The target was a DUF3509 domain-containing protein from Pseudomonadaceae.

Target sequence: MQFEYDNENLMMALELYKNKRIAIQLTCETGEPYSVLTTNIVDAVLADDEVCISDWNHPADLLEVVLASGRFEDTLAKRRTGFVDAPVWRIKCPELLAEIARLRS

Starting antibody Fv, with VH and VL each numbered sequentially: VH: QVQLVQSGAEVKKPGSSVKVSCKASGGLSDHNVIHWVRQAPGQGLEWMGGIALMNDKTDYNQRFKGRVTITADESTSTAYMELSSLRSEDTAVYYCARSSLLTPSLNAMRYWGQGTLVTVSS VL: DIVMTQTPLSLSVTPGQPASISCRSSQSLQASKKIHSLHWYLQKPGQSPQLLIYFASNRYSGVPDRFSGSGSGTDFTLKISRVEAEDVGVYYCMQSLQTPHTFGQGTKLEIK

Predicted starting complex, target first:
Amino acid sequence: MQFEYDNENLMMALELYKNKRIAIQLTCETGEPYSVLTTNIVDAVLADDEVCISDWNHPADLLEVVLASGRFEDTLAKRRTGFVDAPVWRIKCPELLAEIARLRS
Amino acid sequence: QVQLVQSGAEVKKPGSSVKVSCKASGGLSDHNVIHWVRQAPGQGLEWMGGIALMNDKTDYNQRFKGRVTITADESTSTAYMELSSLRSEDTAVYYCARSSLLTPSLNAMRYWGQGTLVTVSS
Amino acid sequence: DIVMTQTPLSLSVTPGQPASISCRSSQSLQASKKIHSLHWYLQKPGQSPQLLIYFASNRYSGVPDRFSGSGSGTDFTLKISRVEAEDVGVYYCMQSLQTPHTFGQGTKLEIK
């Protein structure tokens, strides 16, 4: 899953954390790690298609580009982790949801 | 301050195994990657493999052909490297190093352990 | 495996003079339009390696500004504008584009 940011082509790579929550990595075109979009808040209550976003680790304009793609919906909910509140996003993209179902099978 | 503290030096016979530990004093997070790098006496650095703590996925330098096993225990903040079927050419200093997947500036191996000398001799 | 070749393998430099170390890879290290997966480490005598430069040109925190990295594709350079006694050690380039990650042979820097 590819998108442009700051004249770079970035990819979304889906994984599962050990607790089977959704992890979304951002990678370069070649697979080189760029960042991790999500944060794993183990005790947070989330729906199966929701993720916590590590917005403190990303420029605001990057997050705006990702949301503008329509692949996610900002639920406007937050979950506390340590000293910050992580936004909760819902996954809307059918391709991402299909890959999550595959990883969870 | 983050420190990686490794287990002490070891003297081993050919054909045996060694397991080196690497404890992170500041703890480990699931965005960390622990790498193992060795250096034979008077030689350069050689990457052996690593483990991503997000899902315990490992990747190994194929040169070691299944002789190396890397594990981590997050509850003790400790990573391990086990090298089996030791040969005299495995005599080296073994380093652990840590990177993070959180931002590009953290992707490099910024923290290194002090090294563990493993000597293999008959 | 990506082969990393450093030149020279040894440097002897008068304090205050510049130094330059070349690193060449057997294939392109370009990960994206802006990112080259090439890093520089210094191993001072008796110490563990320490990070100097990541992604070809970014100085790691606390690294003096006399160190700079440049290059793209297969050709990379580490420069020290004015060598100091504390800069003595072995310099390694390393690629992280693909596994196994590989280092250059090292460049030993000594004071004349």

All structures and binding effects described here were predicted by computation, and none was measured.

The first mutant combined VH P104→I and VH N107→L in CDR-H3. The proline had rested against target Y34, and the asparagine had hydrogen-bonded to the backbone of target P33. The pair was predicted to weaken binding, so the starting design remained the current lead. Neither new side chain could be placed reliably. Leucine cannot make the asparagine's hydrogen bond, but this mutant alone could not assign blame.

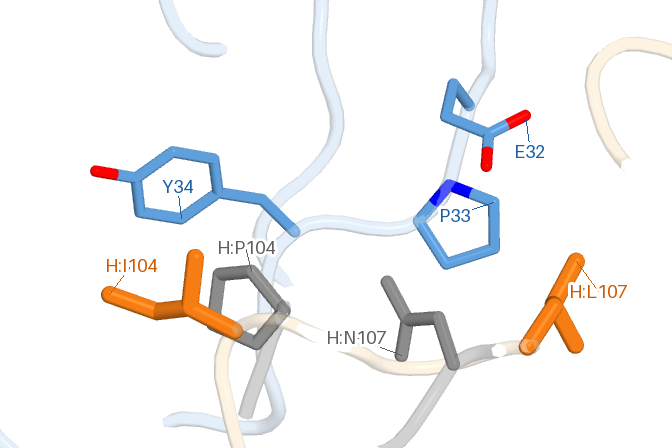
VH P104→I and N107→L beside target E32, P33 and Y34, with old side chains in gray, new ones in orange and target residues in blue. The close-ups each come from a single predicted structure, whose polar contacts are dashed; the text counts only contacts that most of the models share.

VL L97→H changed a CDR-L3 leucine that only grazed target T30 and E32. Against the current lead, this mutant was predicted to be the stronger binder, and it took over. The histidine settled against both loop residues and hydrogen-bonded to target E32, so a polar ring probably suited this acidic patch better than a hydrocarbon did.

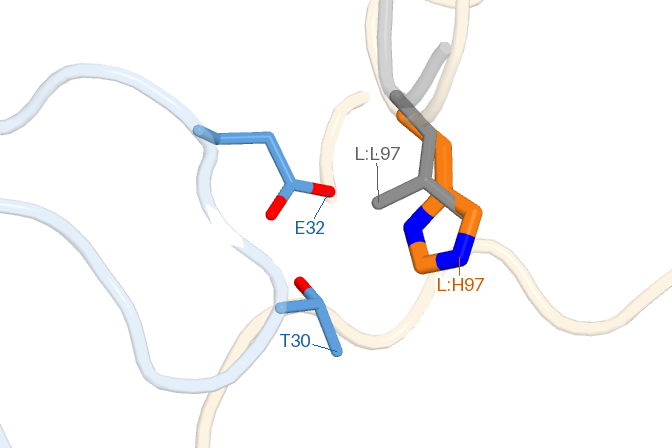
VL L97→H with target T30 and E32.

Next, VL K34→R was paired with the reversion VL H97→L. The CDR-L1 lysine had formed a salt bridge with target D6, hydrogen-bonded to its backbone and engaged target E8, while the histidine had held target T30 and E32. The prediction relative to the current lead was weaker binding. Arginine kept the lysine's polar contacts but not its packing on target E8, leucine again made little contact, and VH M54 and P104 lost some packing. Giving up the histidine was the likeliest cost.

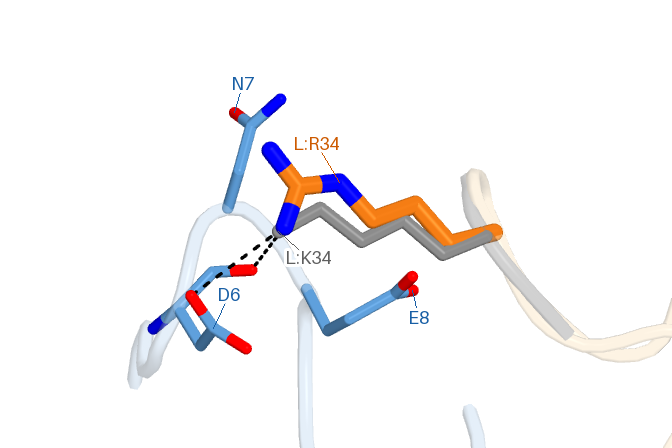
VL K34→R with target D6, N7 and E8.

VL A31→Y replaced a CDR-L1 alanine tucked against target C28 and E32. The mutation greatly weakened predicted binding. The model gave no trustworthy placement for the tyrosine, though a ring that large plausibly did not fit against this target loop.

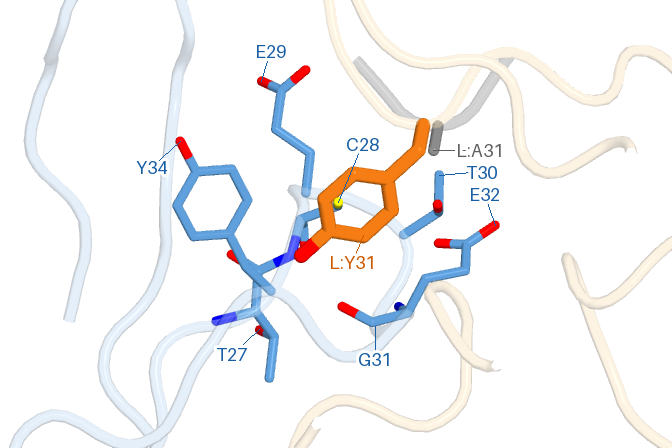
VL A31→Y, overlaid on the earlier design's pose, with target T27 through E32 and Y34.

VL K34→H and VL I35→G altered both the lysine at target D6 and E8 and its neighbor, which lay against target C28 and Y34. This mutant was expected to be a far weaker binder than the current lead. Its contacts were too uncertain to read. Glycine would strip away a hydrophobic contact and could loosen CDR-L1, but the histidine may have contributed too.

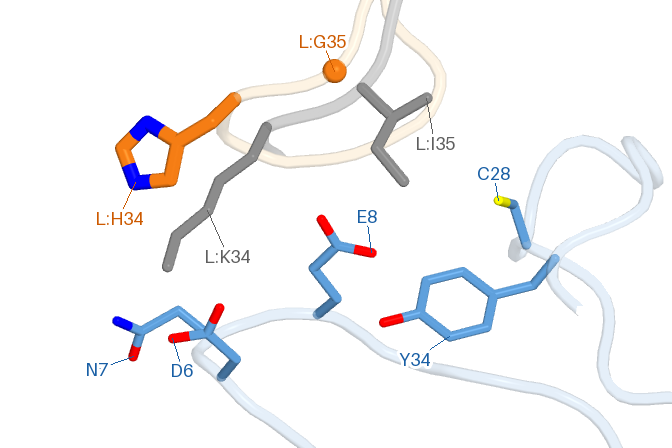
VL K34→H and I35→G with target D6, N7, E8, C28 and Y34.

VH N107→W came with VL A31→N, replacing the asparagine bonded to the target P33 backbone and the alanine beside target C28 and E32. Set against the current lead, computed binding was much weaker. Neither residue had a dependable modelled position. Both mutations added bulk at close contacts, so crowding at either site was possible.

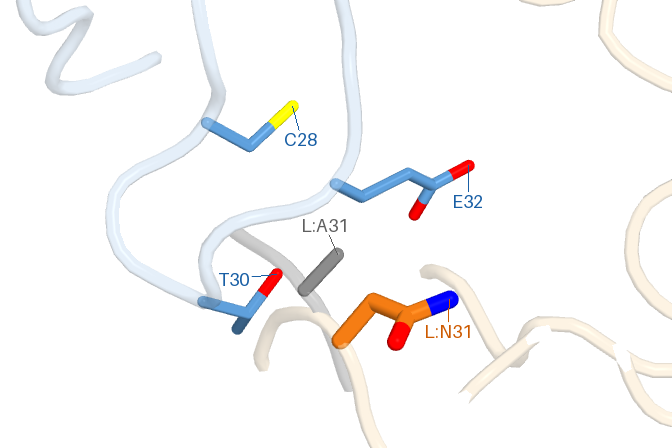
VL A31→N with target C28, T30 and E32.

VH P104→Q put a polar side chain where proline had met target Y34. It was predicted to weaken binding. Glutamine only brushed the tyrosine, and VH N107 and VL H97 lost their hydrogen bonds to the target. New contacts from VH L106 to target P33 and Y34, and from VL K33 to the target N7 backbone, apparently did not compensate. The tyrosine seemed to prefer a nonpolar partner.

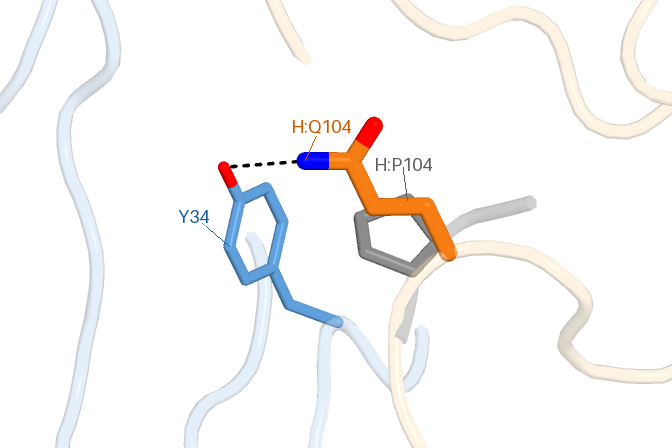
VH P104→Q with target Y34.

VH L102→A trimmed a CDR-H3 leucine that leaned on N57 in a target helix. Compared with the current lead, the mutant was modelled as the stronger binder, and the alanine was carried forward alongside VL H97. It made a main-chain hydrogen bond with target V36, suggesting that a smaller side chain let the loop sit more easily along that strand.

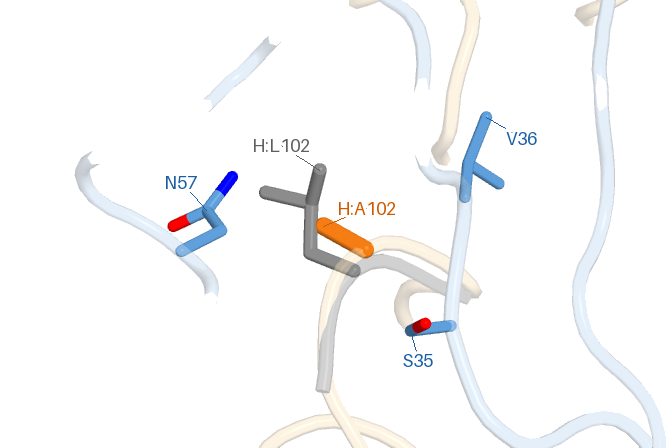
VH L102→A with target S35, V36 and N57.

VH L53→W enlarged a CDR-H2 residue that was by then in only marginal contact with target K18. Predicted binding, relative to the current lead, came out weaker. The tryptophan's backbone hydrogen-bonded to target K18, but neighboring VH M54 lost its packing against target A23 and V36. Accommodating the indole may have shifted the methionine off its patch.

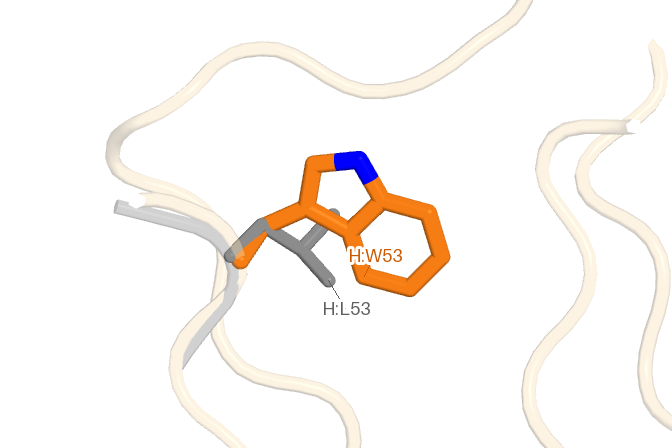
VH L53→W, with no target residue near enough to be drawn.

VH H31→D and VH A52→K were made together. The CDR-H1 histidine had hydrogen-bonded to target Y17 and lain against both it and target V36, whereas the CDR-H2 alanine had no consistent contact. The pair improved predicted binding, and both mutations joined the current lead. The aspartate scarcely reached target V36, but the lysine formed a salt bridge with target E15. That bridge was the natural explanation, although neither mutation was tested alone.

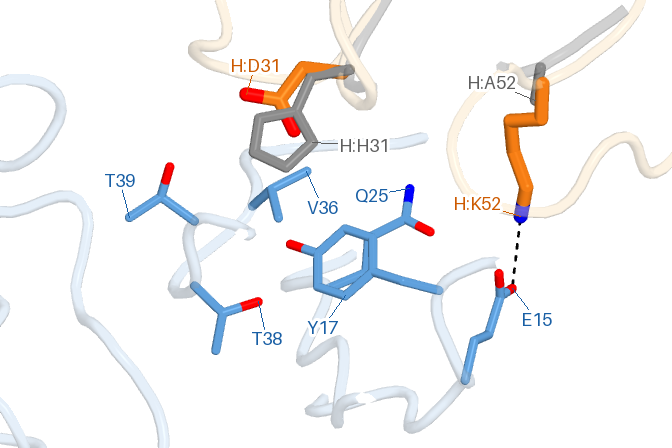
VH H31→D and A52→K with target E15, Y17, Q25 and V36.

VH N55→D changed a CDR-H2 asparagine that hydrogen-bonded to the same target E15. Versus the current lead, this mutant was predicted to be the weaker binder. The aspartate brought a negative charge close to the glutamate, probably turning a favorable contact into repulsion with almost no change in shape.

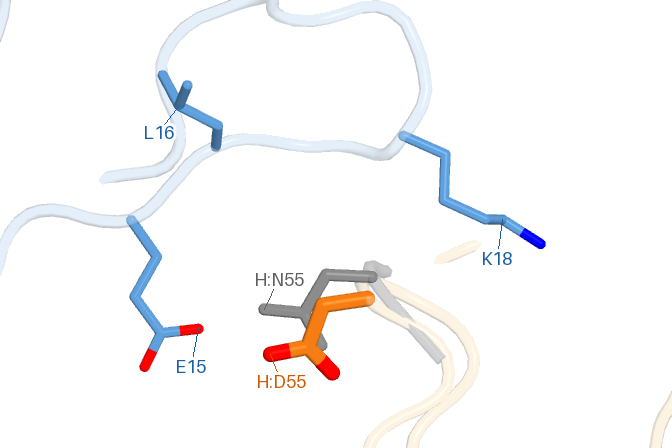
VH N55→D with target E15, L16 and K18.

VH P104→I then appeared on its own, again replacing the proline against target Y34. In the prediction it was about equivalent to the current lead, and the proline stayed. Isoleucine kept the packing and added a main-chain hydrogen bond with the tyrosine, while VL K34 lost its packing on target E8. Another nonpolar residue therefore seemed acceptable. This pointed to VH N107→L as the liability in the first mutant, though the background had since changed.

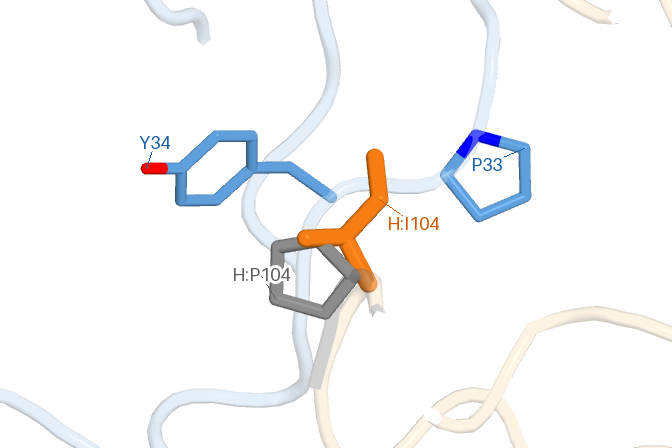
VH P104→I with target P33 and Y34.

The reversion VH A102→L was combined with VL K34→S. In the current lead the alanine only skimmed target S35, V36, N57 and H58, and the lysine still held target D6 and E8. The two mutations weakened computed binding. Leucine returned to target N57, while serine hydrogen-bonded to target E8 but gave up D6. Elsewhere, VH T103 lost its packing on target N57 and VL H97 its packing on target E32, although VH K52 gained a hydrogen bond to target Q25. Given the earlier result at VH 102, the leucine was the main suspect.

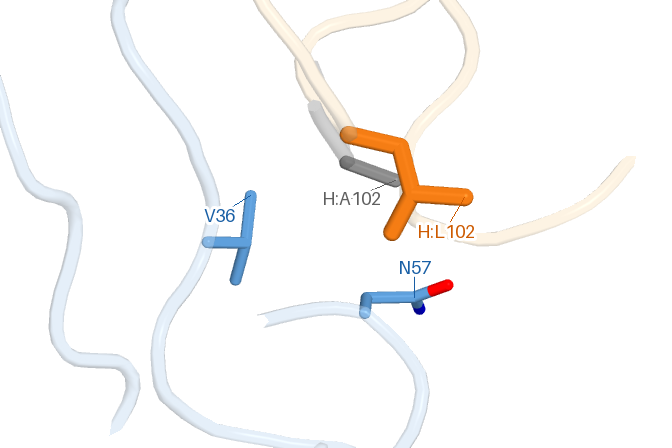
VH A102→L with target V36 and N57.

VH P104→W accompanied VL K33→G. The proline had contacted target Y34, and the CDR-L1 lysine had lain along target N7 while its backbone bonded to target E8. This mutant was expected to bind far more weakly than the current lead. Tryptophan still packed against the tyrosine and added a main-chain hydrogen bond, while glycine kept the backbone bond but lost target N7. These modest changes hardly explained so large a drop, and either tryptophan's bulk or glycine's flexibility could have mattered.

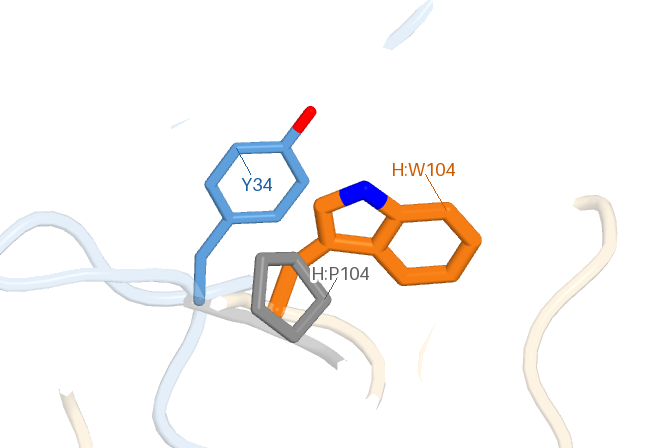
VH P104→W with target Y34.

VL K34→S was then made alone, removing the lysine that bridged to target D6 and packed against target E8. Beside the current lead, its predicted binding was about the same, and the lysine was retained. Serine hydrogen-bonded to target E8 through both backbone and side chain, perhaps offsetting the lost salt bridge. This strengthened the case against VH A102→L in the earlier pair.

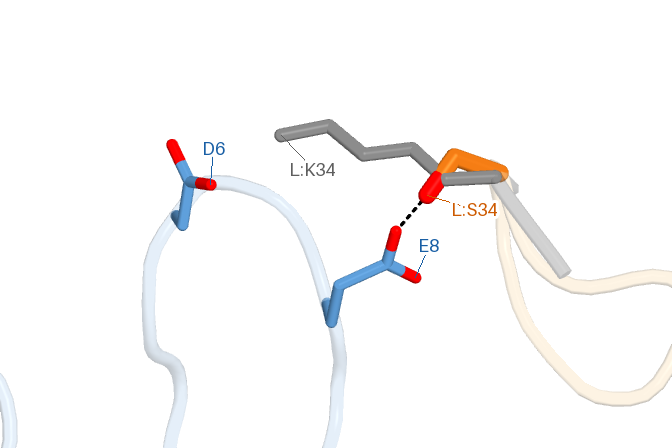
VL K34→S with target D6 and E8.

VH T103→L and VH N107→F replaced two polar CDR-H3 residues that sat against target N57 and P33, respectively. Together they were predicted to weaken binding sharply. The leucine contacted target Y34 and S35 instead of N57, and the phenylalanine stayed on target P33. The larger hydrophobic side chains may have reseated the loop unfavorably, but their effects could not be separated.

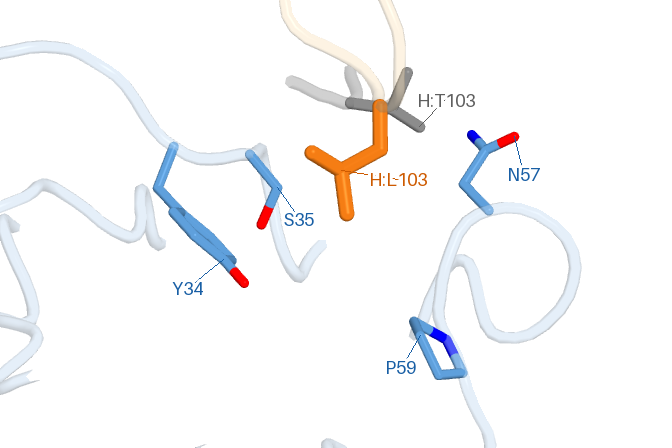
VH T103→L with target Y34, S35, N57 and P59.

The best design overall thus carried VH H31→D, VH A52→K, VH L102→A and VL L97→H. It was predicted to bind far better than the starting Fv, and its interface was modelled with confidence.

Final sequence: VH: QVQLVQSGAEVKKPGSSVKVSCKASGGLSDDNVIHWVRQAPGQGLEWMGGIKLMNDKTDYNQRFKGRVTITADESTSTAYMELSSLRSEDTAVYYCARSSLATPSLNAMRYWGQGTLVTVSS VL: DIVMTQTPLSLSVTPGQPASISCRSSQSLQASKKIHSLHWYLQKPGQSPQLLIYFASNRYSGVPDRFSGSGSGTDFTLKISRVEAEDVGVYYCMQSHQTPHTFGQGTKLEIK

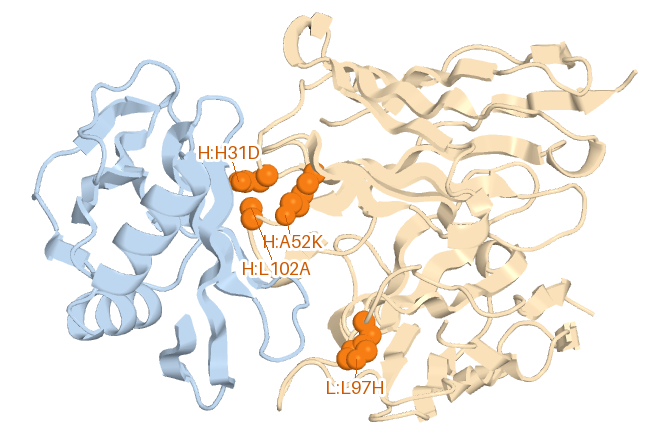
The whole final complex, with the target in pale blue, the binder in pale orange and the side chains that differ from the start as orange spheres.

For this target, the predictions favored hydrogen-bonding or positively charged partners for its acidic residues: VL H97, joined by VL S37, at target E32, and VH K52 and N55 at target E15. VL S32, K33 and K34 covered target D6 to E8, although serine served about as well as lysine at VL 34. Other polar contacts, never varied, came from VH D56 and E74 at target K18 and from VH D30 at target N40.

Along the target's strands, the models favored nonpolar packing and main-chain pairing. VH M54 lay on target Y17 and V36, VH L101 paired with the target V36 backbone, and VL I35 and VH P104 met target Y34. Proline or isoleucine suited VH 104, and alanine suited VH 102 better than leucine. The predictions argued against an acid at VH 55, glutamine at VH 104 and large aromatics at VL 31 or VH 53. Less certainly, since the evidence came only from double mutants, they also argued for keeping VH T103 and N107 small and polar, and for avoiding glycine at VL 33 and 35.